The target was an archaeal type II toxin-antitoxin mRNA interferase toxin of the RelE/StbE family.

Target sequence: MSFKILLHPKAKEFLEKVDNESKRRFKNKIKELTHHPNKGKRLKYSNFWSLRVGDYRVIYEIDEEKKRVIILFIGHRKSVYDDFSKLF

Starting nanobody, numbered sequentially along the chain: EVQLVESGGGVVQPGGSLRLSCVASRISLDFNIMAWYRQTPGNQRDWLATIASSGRTYYADSVKGRFTVSRDNAKNTVYLQMNSLRPEDTALYYCRDLIELYWGQGTLVTVSS

Backbone model:
Amino acid sequence: MSFKILLHPKAKEFLEKVDNESKRRFKNKIKELTHHPNKGKRLKYSNFWSLRVGDYRVIYEIDEEKKRVIILFIGHRKSVYDDFSKLF
Amino acid sequence: EVQLVESGGGVVQPGGSLRLSCVASRISLDFNIMAWYRQTPGNQRDWLATIASSGRTYYADSVKGRFTVSRDNAKNTVYLQMNSLRPEDTALYYCRDLIELYWGQGTLVTVSS
Repeated sequence: MSFKILLHPKAKEFLEKVDNESKRRFKNKIKELTHHPNKGKRLKYSNFWSLRVGDYRVIYEIDEEKKRVIILFIGHRKSVYDDFSKLF
Repeated sequence: EVQLVESGGGVVQPGGSLRLSCVASRISLDFNIMAWYRQTPGNQRDWLATIASSGRTYYADSVKGRFTVSRDNAKNTVYLQMNSLRPEDTALYYCRDLIELYWGQGTLVTVSS
């Protein structure tokens, strides 16, 4: 089963600002979600997911109905979960 | 820049209903996470409800079953349907973009007999 990867503009901005080696590393890890959308860690009491890329975390949702993985934002591990906790 | 404009607040009797609207500009709701908060004088803003980019909804225990968040992507609008209103629901209600972290200006709801 294949999922389409969609990037929120904020996540796209992040990828455009990092160096080419980092950009490739993020893109390779995100591409794994095409066939393995549950590869990340499910964040408690929600349907939000976190995929680790070095010291960064890729926050995403899985839309099973439309077969989409929606990349919401990318943040450093030290701050990303504080930002995520504000969603609730 | 992103702008969020709430409306639909007013004065209502206990047990009544109101529907709040939040019109967003310069963002697409299809990829965004939107939430409603409320604030009483002297207190922090309290989270009420979230509608995720997938359309999935989440509610604080204090409003679960009484409030419903929804959206209309064609109108770029998020709604909060508030039923069975109580005096303690009196507050300034805000919508928020949880990805870009913008706040609206707020709309006042007063529940009094």

All structures and binding effects described here were computed, and would need confirming by experiment.

## Design 1: F31Y/Y58F/I99V

With F31Y/Y58F/I99V, predicted affinity fell sharply. In the parent (the best design so far), Phe31 lay against target Leu6 and His8, Tyr58 hydrogen-bonded to the target's Asn47 backbone, and Ile99 touched target His8, Lys10, Leu72 and Phe73. The variant could not be placed reliably, leaving the cause unclear.

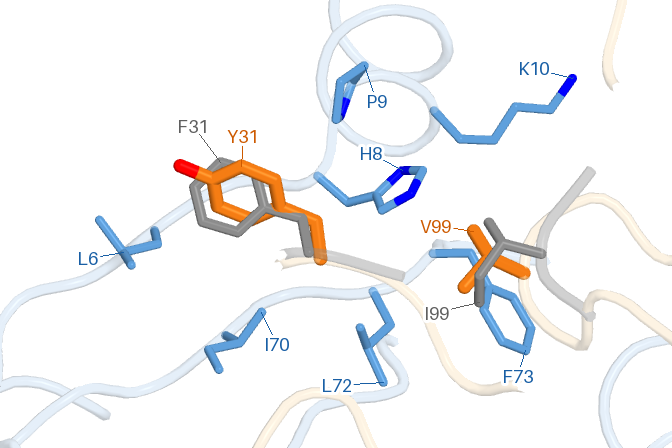
I99V and F31Y near target Leu6, His8 and Leu72, with old side chains gray, new ones orange and target residues blue. Each close-up shows one of several predicted models, with close polar atoms joined by dashes; a bond that most other predictions lack is treated as absent in the text.

## Design 2: I33M/Y58H/E100Q

I33M/Y58H/E100Q was predicted to weaken binding greatly. Binder Ile33 had nestled among target Phe48, Leu72 and Leu87, while binder Tyr58 met target Phe48 and Phe88. No dependable complex emerged, but disturbing this hydrophobic packing may have mattered, as may removing the charge that paired binder Glu100 with target Lys10.

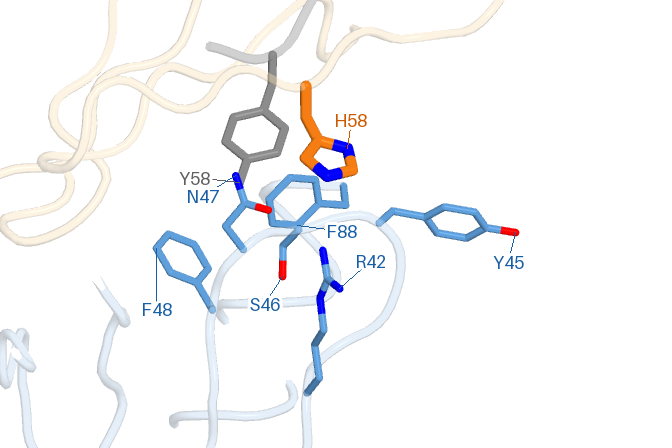
Y58H beside target Asn47, Phe48 and Phe88.

## Design 3: F31I

F31I alone raised predicted affinity substantially and was carried forward. This CDR1 side chain traded target Leu6 and His8 for Ile70, on a strand. Binder Asp30 gained a backbone hydrogen bond to target Arg68, while binder Ile99 lost one to target Lys10. The smaller, branched isoleucine probably let the loop settle better against the strand.

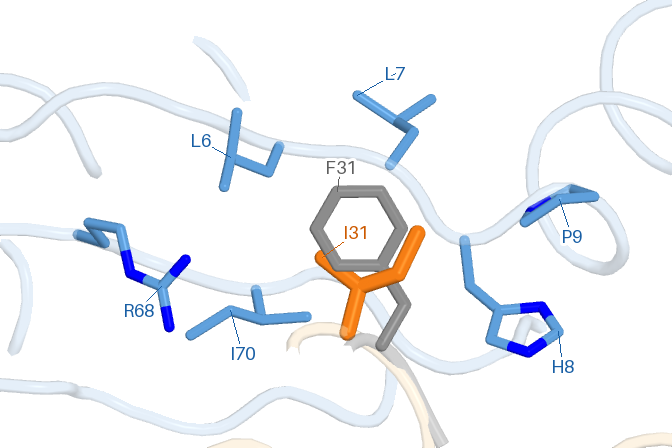
F31I among target Leu6, His8, Arg68 and Ile70.

## Design 4: T50I/I99A

A large drop in predicted affinity followed T50I/I99A. Isoleucine lacked the hydroxyl with which binder Thr50 had bonded to the target's Leu87 backbone, and alanine removed most of the CDR3 side chain that had reached target Leu72 and Phe73. Either loss could explain why no convincing binding mode remained.

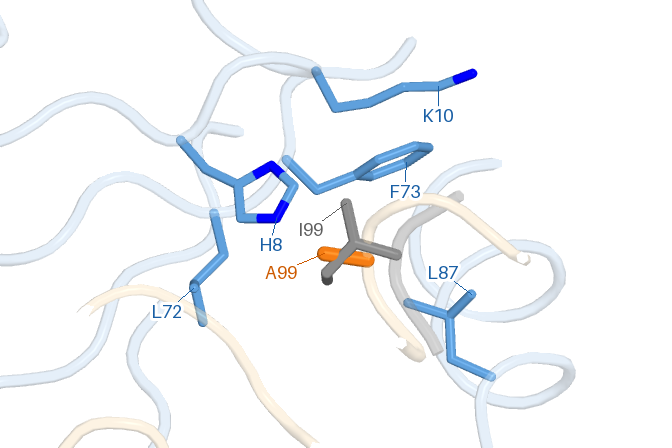
I99A near target His8, Lys10, Leu72 and Phe73.

## Design 5: A52K/S53K

A52K/S53K was predicted to weaken binding severely. In the parent's CDR2, Ala52 touched target Phe48 and Ser53 hydrogen-bonded to target Glu61. Lysines might seem natural partners for that glutamate, but the variant's placement was uncertain, and two long side chains may simply not have fitted.

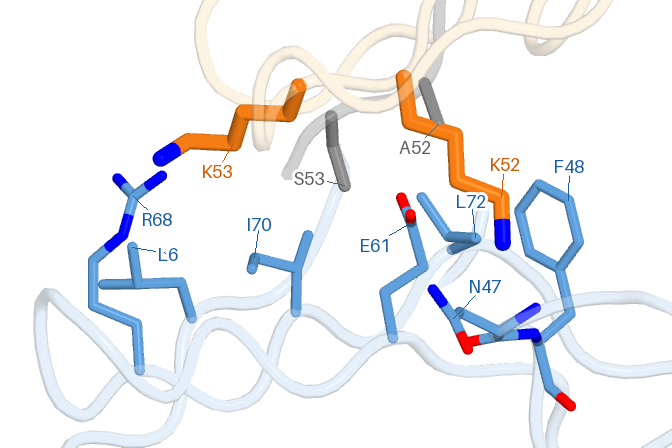
S53K and A52K overlaid on the parent's pose, near target Phe48 and Glu61.

## Design 6: I33G/S53L/Y58F

Predicted affinity fell steeply with I33G/S53L/Y58F. The binder gave up Ile33's hydrophobic bulk, along with the hydroxyls that had bonded to target Glu61 and the target's Asn47 backbone. Without a trustworthy structure or single substitutions, these effects could not be separated.

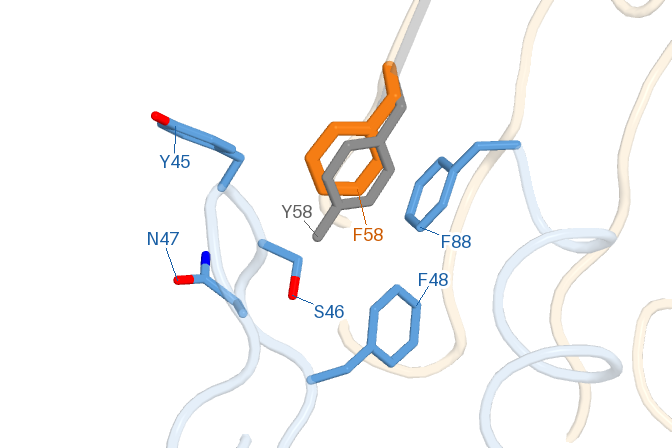
Y58F overlaid on the parent's pose, near target Asn47, Phe48 and Phe88.

## Design 7: N32S/S54Y/Y58L

N32S/S54Y/Y58L lowered predicted affinity greatly. Binder Asn32 and Ser54 had hydrogen-bonded to target His8 and Glu61, respectively, and binder Tyr58 had rested against target Phe48 and Phe88. The new contacts were unresolved, though crowding at binder position 54 and loss of the ring at 58 were plausible causes.

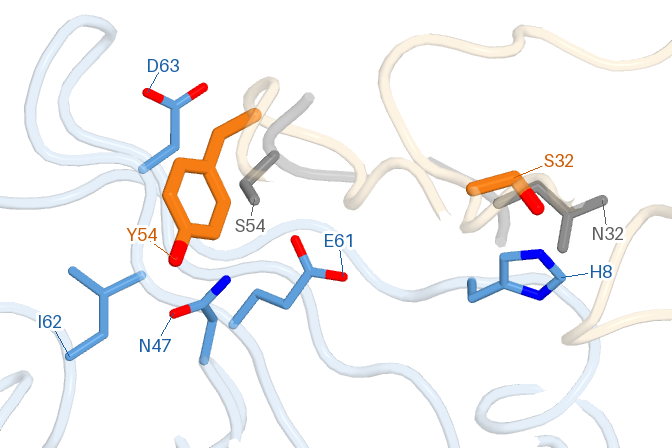
S54Y and N32S with target His8, Glu61 and Asp63.

## Design 8: A52R/I99Q

For A52R/I99Q, predicted affinity fell far below the parent's. A bulky, charged arginine replaced the alanine beside target Phe48, and a polar glutamine replaced the isoleucine against target Leu72 and Phe73. Both seemed poor matches for hydrophobic neighbors, although no reliable pose was available to check this.

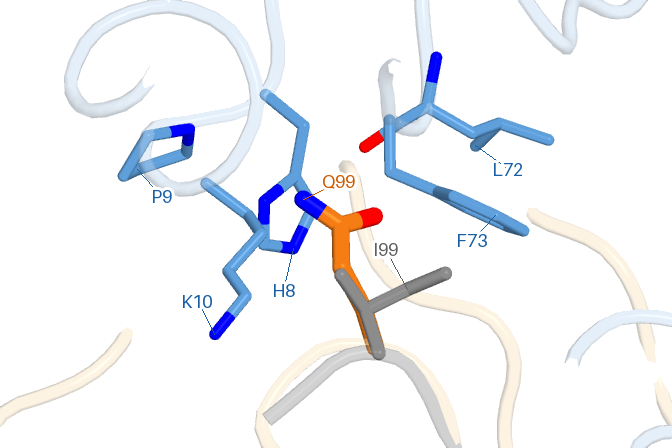
I99Q overlaid on the parent's pose, near target Lys10, Leu72 and Phe73.

## Design 9: I27F

The single substitution I27F was predicted to weaken binding. Ile27, in the binder's CDR1, had leaned on Pro9 in a target helix, whereas phenylalanine kept no consistent contact. A larger hydrophobic side chain therefore brought no extra packing, perhaps because the flat ring fitted this spot poorly.

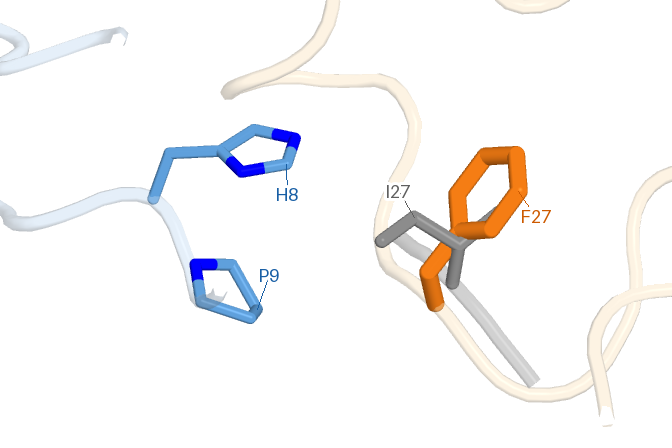
I27F near target His8 and Pro9.

## Design 10: I31L/A52E

I31L/A52E produced a large fall in predicted affinity. Binder Leu31 still touched target Ile70 and also reached target Leu6. Binder Glu52 stayed against target Phe48 but brought its negative charge close to target Glu61, making repulsion a likely contributor. Elsewhere, binder Trp47 and Tyr58 lost their packing against target Phe88 and Phe48, respectively.

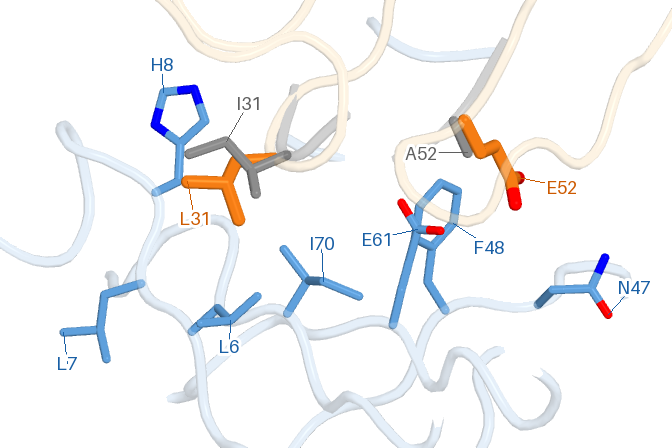
I31L and A52E with target Leu6, Phe48, Glu61 and Ile70.

## Design 11: A52T/S54A

With A52T/S54A, predicted affinity rose, and this design became the parent. Binder Thr52 kept the contact with target Phe48 and added a hydrogen bond to target Glu61. Binder Ala54 lacked serine's side-chain bond to that glutamate, but retained the backbone bond and packed against it and target Asp63. Binder Arg56 also gained a salt bridge to target Glu61. A better fit around this acidic residue probably helped, though neither substitution was tested alone.

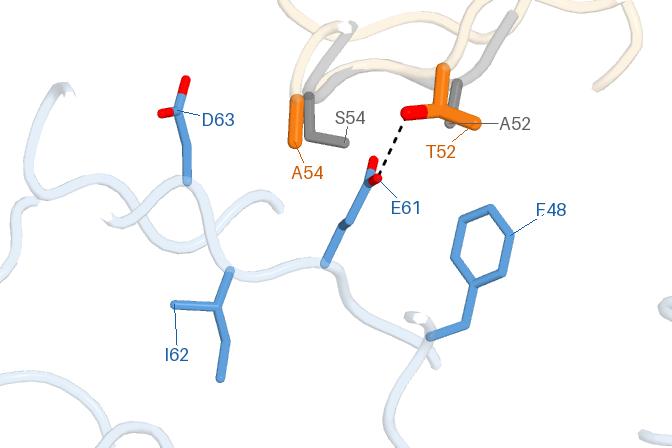
S54A and A52T beside target Phe48, Glu61 and Asp63.

## Design 12: S53P/R56K/I99V

S53P/R56K/I99V was predicted to strengthen binding, and all three substitutions were kept. Binder Pro53 still touched target Ile70 but lost serine's hydrogen bonds, while binder Lys56 stayed against target Asn47 without arginine's salt bridge. Binder Val99 exchanged target Phe73 for Leu72. Elsewhere, binder Asp30 gained a salt bridge to target Lys66, and binder Tyr58 regained its bond to the target's Asn47 backbone. These mixed changes did not fully explain the gain, though proline may have stiffened CDR2 usefully.

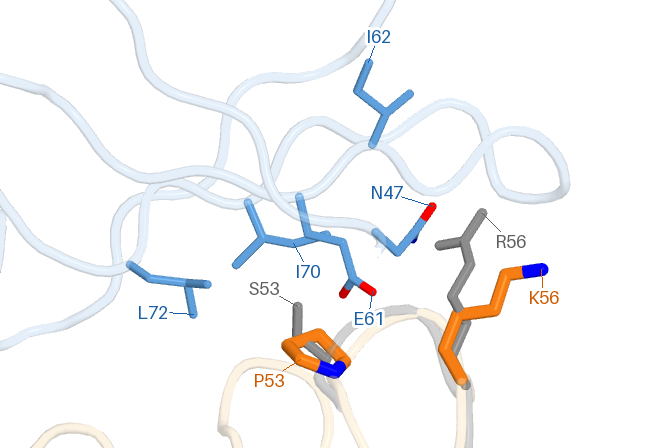
S53P and R56K near target Asn47, Glu61 and Ile70.

## Design 13: D30V/I31L/A54V

Predicted affinity fell with D30V/I31L/A54V. Binder Asp30 had formed salt bridges with target Lys66 and Arg68, whereas valine made no lasting contact. Binder position 54 also lost its backbone bond to target Glu61. These losses apparently outweighed binder Leu31's added packing against target Leu6 and His8.

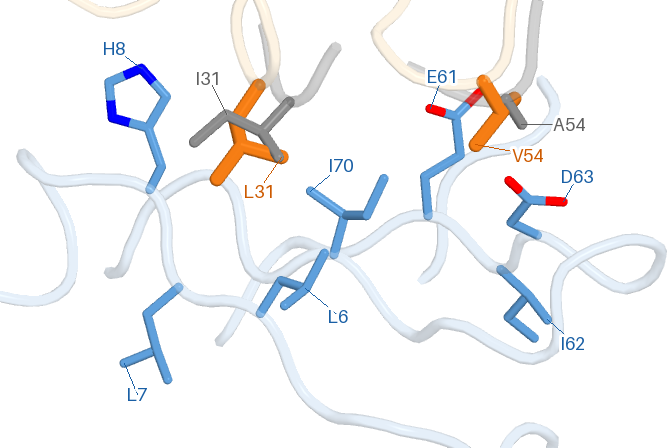
I31L and A54V with target Leu6, Glu61, Asp63 and Ile70.

## Design 14: I31T/I33N

I31T/I33N was predicted to weaken binding drastically. The two CDR1 isoleucines had covered target Ile70, Phe48 and Leu72. Their replacements yielded no credible pose, consistent with polar groups being costly to bury against a hydrophobic surface.

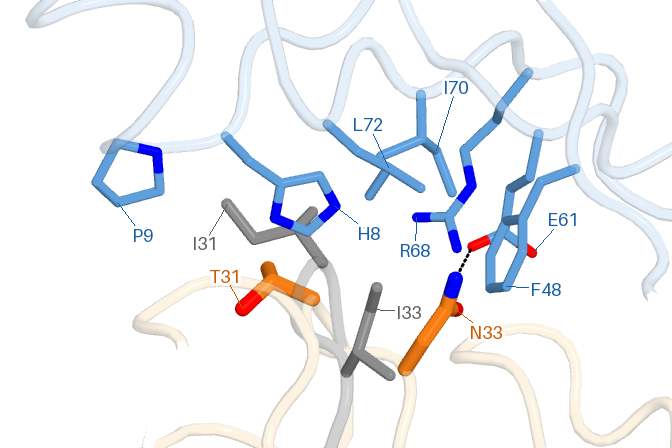
I31T and I33N near target Phe48, Ile70 and Leu72.

## Design 15: D30E/N32T/E100L

D30E/N32T/E100L left predicted affinity about level, so the parent stayed. Each replacement preserved its predecessor's main role: Glu30 paired with target Lys66 and Arg68, Thr32 hydrogen-bonded to target His8, and Leu100 lay against target His8 and Lys10.

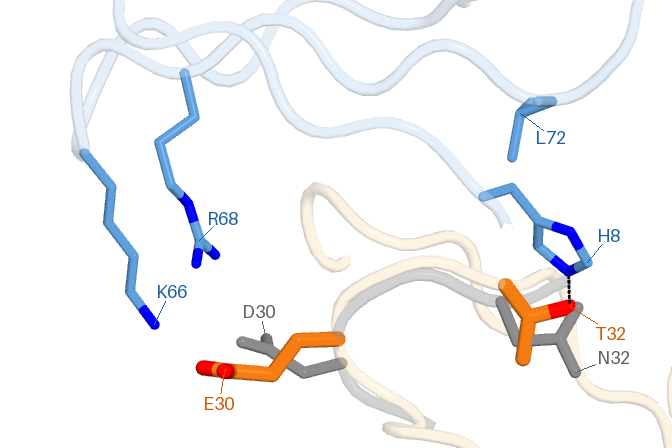
D30E and N32T beside target His8, Lys66 and Arg68.

## Design 16: E100L

With E100L alone, predicted affinity was essentially unchanged, and the substitution was not kept. Leucine touched target His8 and Lys10 just as glutamate had. The starting design's salt bridge to that lysine was already absent in the parent, which may explain why the charge was dispensable.

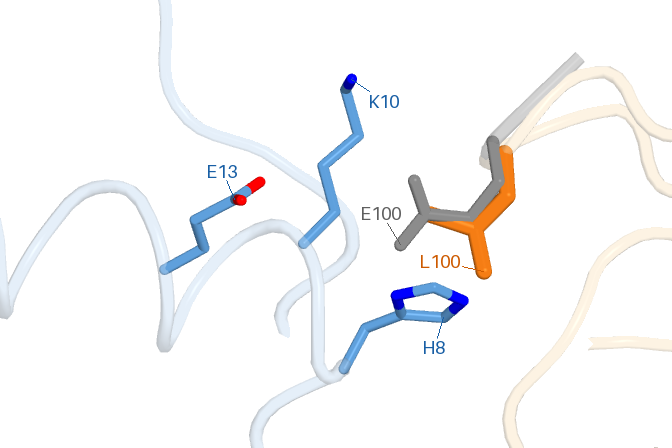
E100L near target His8, Lys10 and Glu13.

## What the predictions favored

Design 12 was the best overall, carrying F31I/A52T/S53P/S54A/R56K/I99V, with predicted affinity far above that of the starting nanobody.

Final sequence: EVQLVESGGGVVQPGGSLRLSCVASRISLDINIMAWYRQTPGNQRDWLATITPAGKTYYADSVKGRFTVSRDNAKNTVYLQMNSLRPEDTALYYCRDLVELYWGQGTLVTVSS

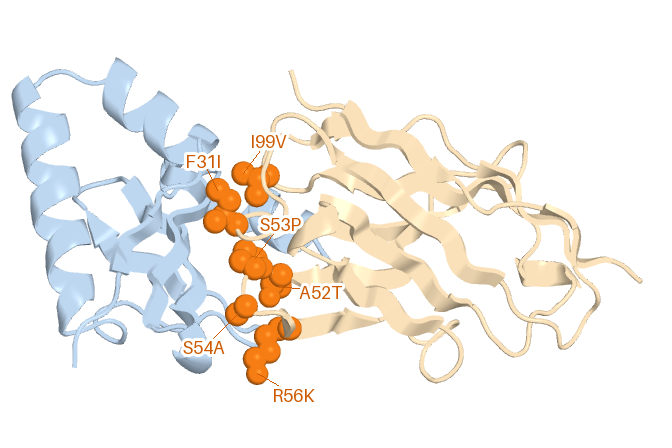
The final complex, with the target pale blue, the binder pale orange and side chains that differ from the start as orange spheres.

The predictions favored branched hydrophobic side chains over the target's strands and nearby loops: binder Ile31 on target Ile70, binder Ile33 on target Phe48 and Leu72, and valine or isoleucine at binder position 99. Around them, binder Ile27 covered target Pro9, and binder Tyr58 engaged target Phe88 and the Asn47 backbone. Every design replacing that tyrosine fared much worse, although it was never changed alone.

Among polar contacts, they favored an acidic residue at binder position 30 facing target Lys66 and Arg68, and a hydrogen-bonding one at binder position 32 for target His8. Compact, uncharged residues at binder positions 52 to 54 suited the surface around target Glu61, while binder position 100 accepted glutamate or leucine. The changes to avoid, judged mostly from combined substitutions, were bulky or charged residues at binder positions 52 to 54, aromatic rings at 27 or 31, and polar or very small residues at 31, 33 or 99.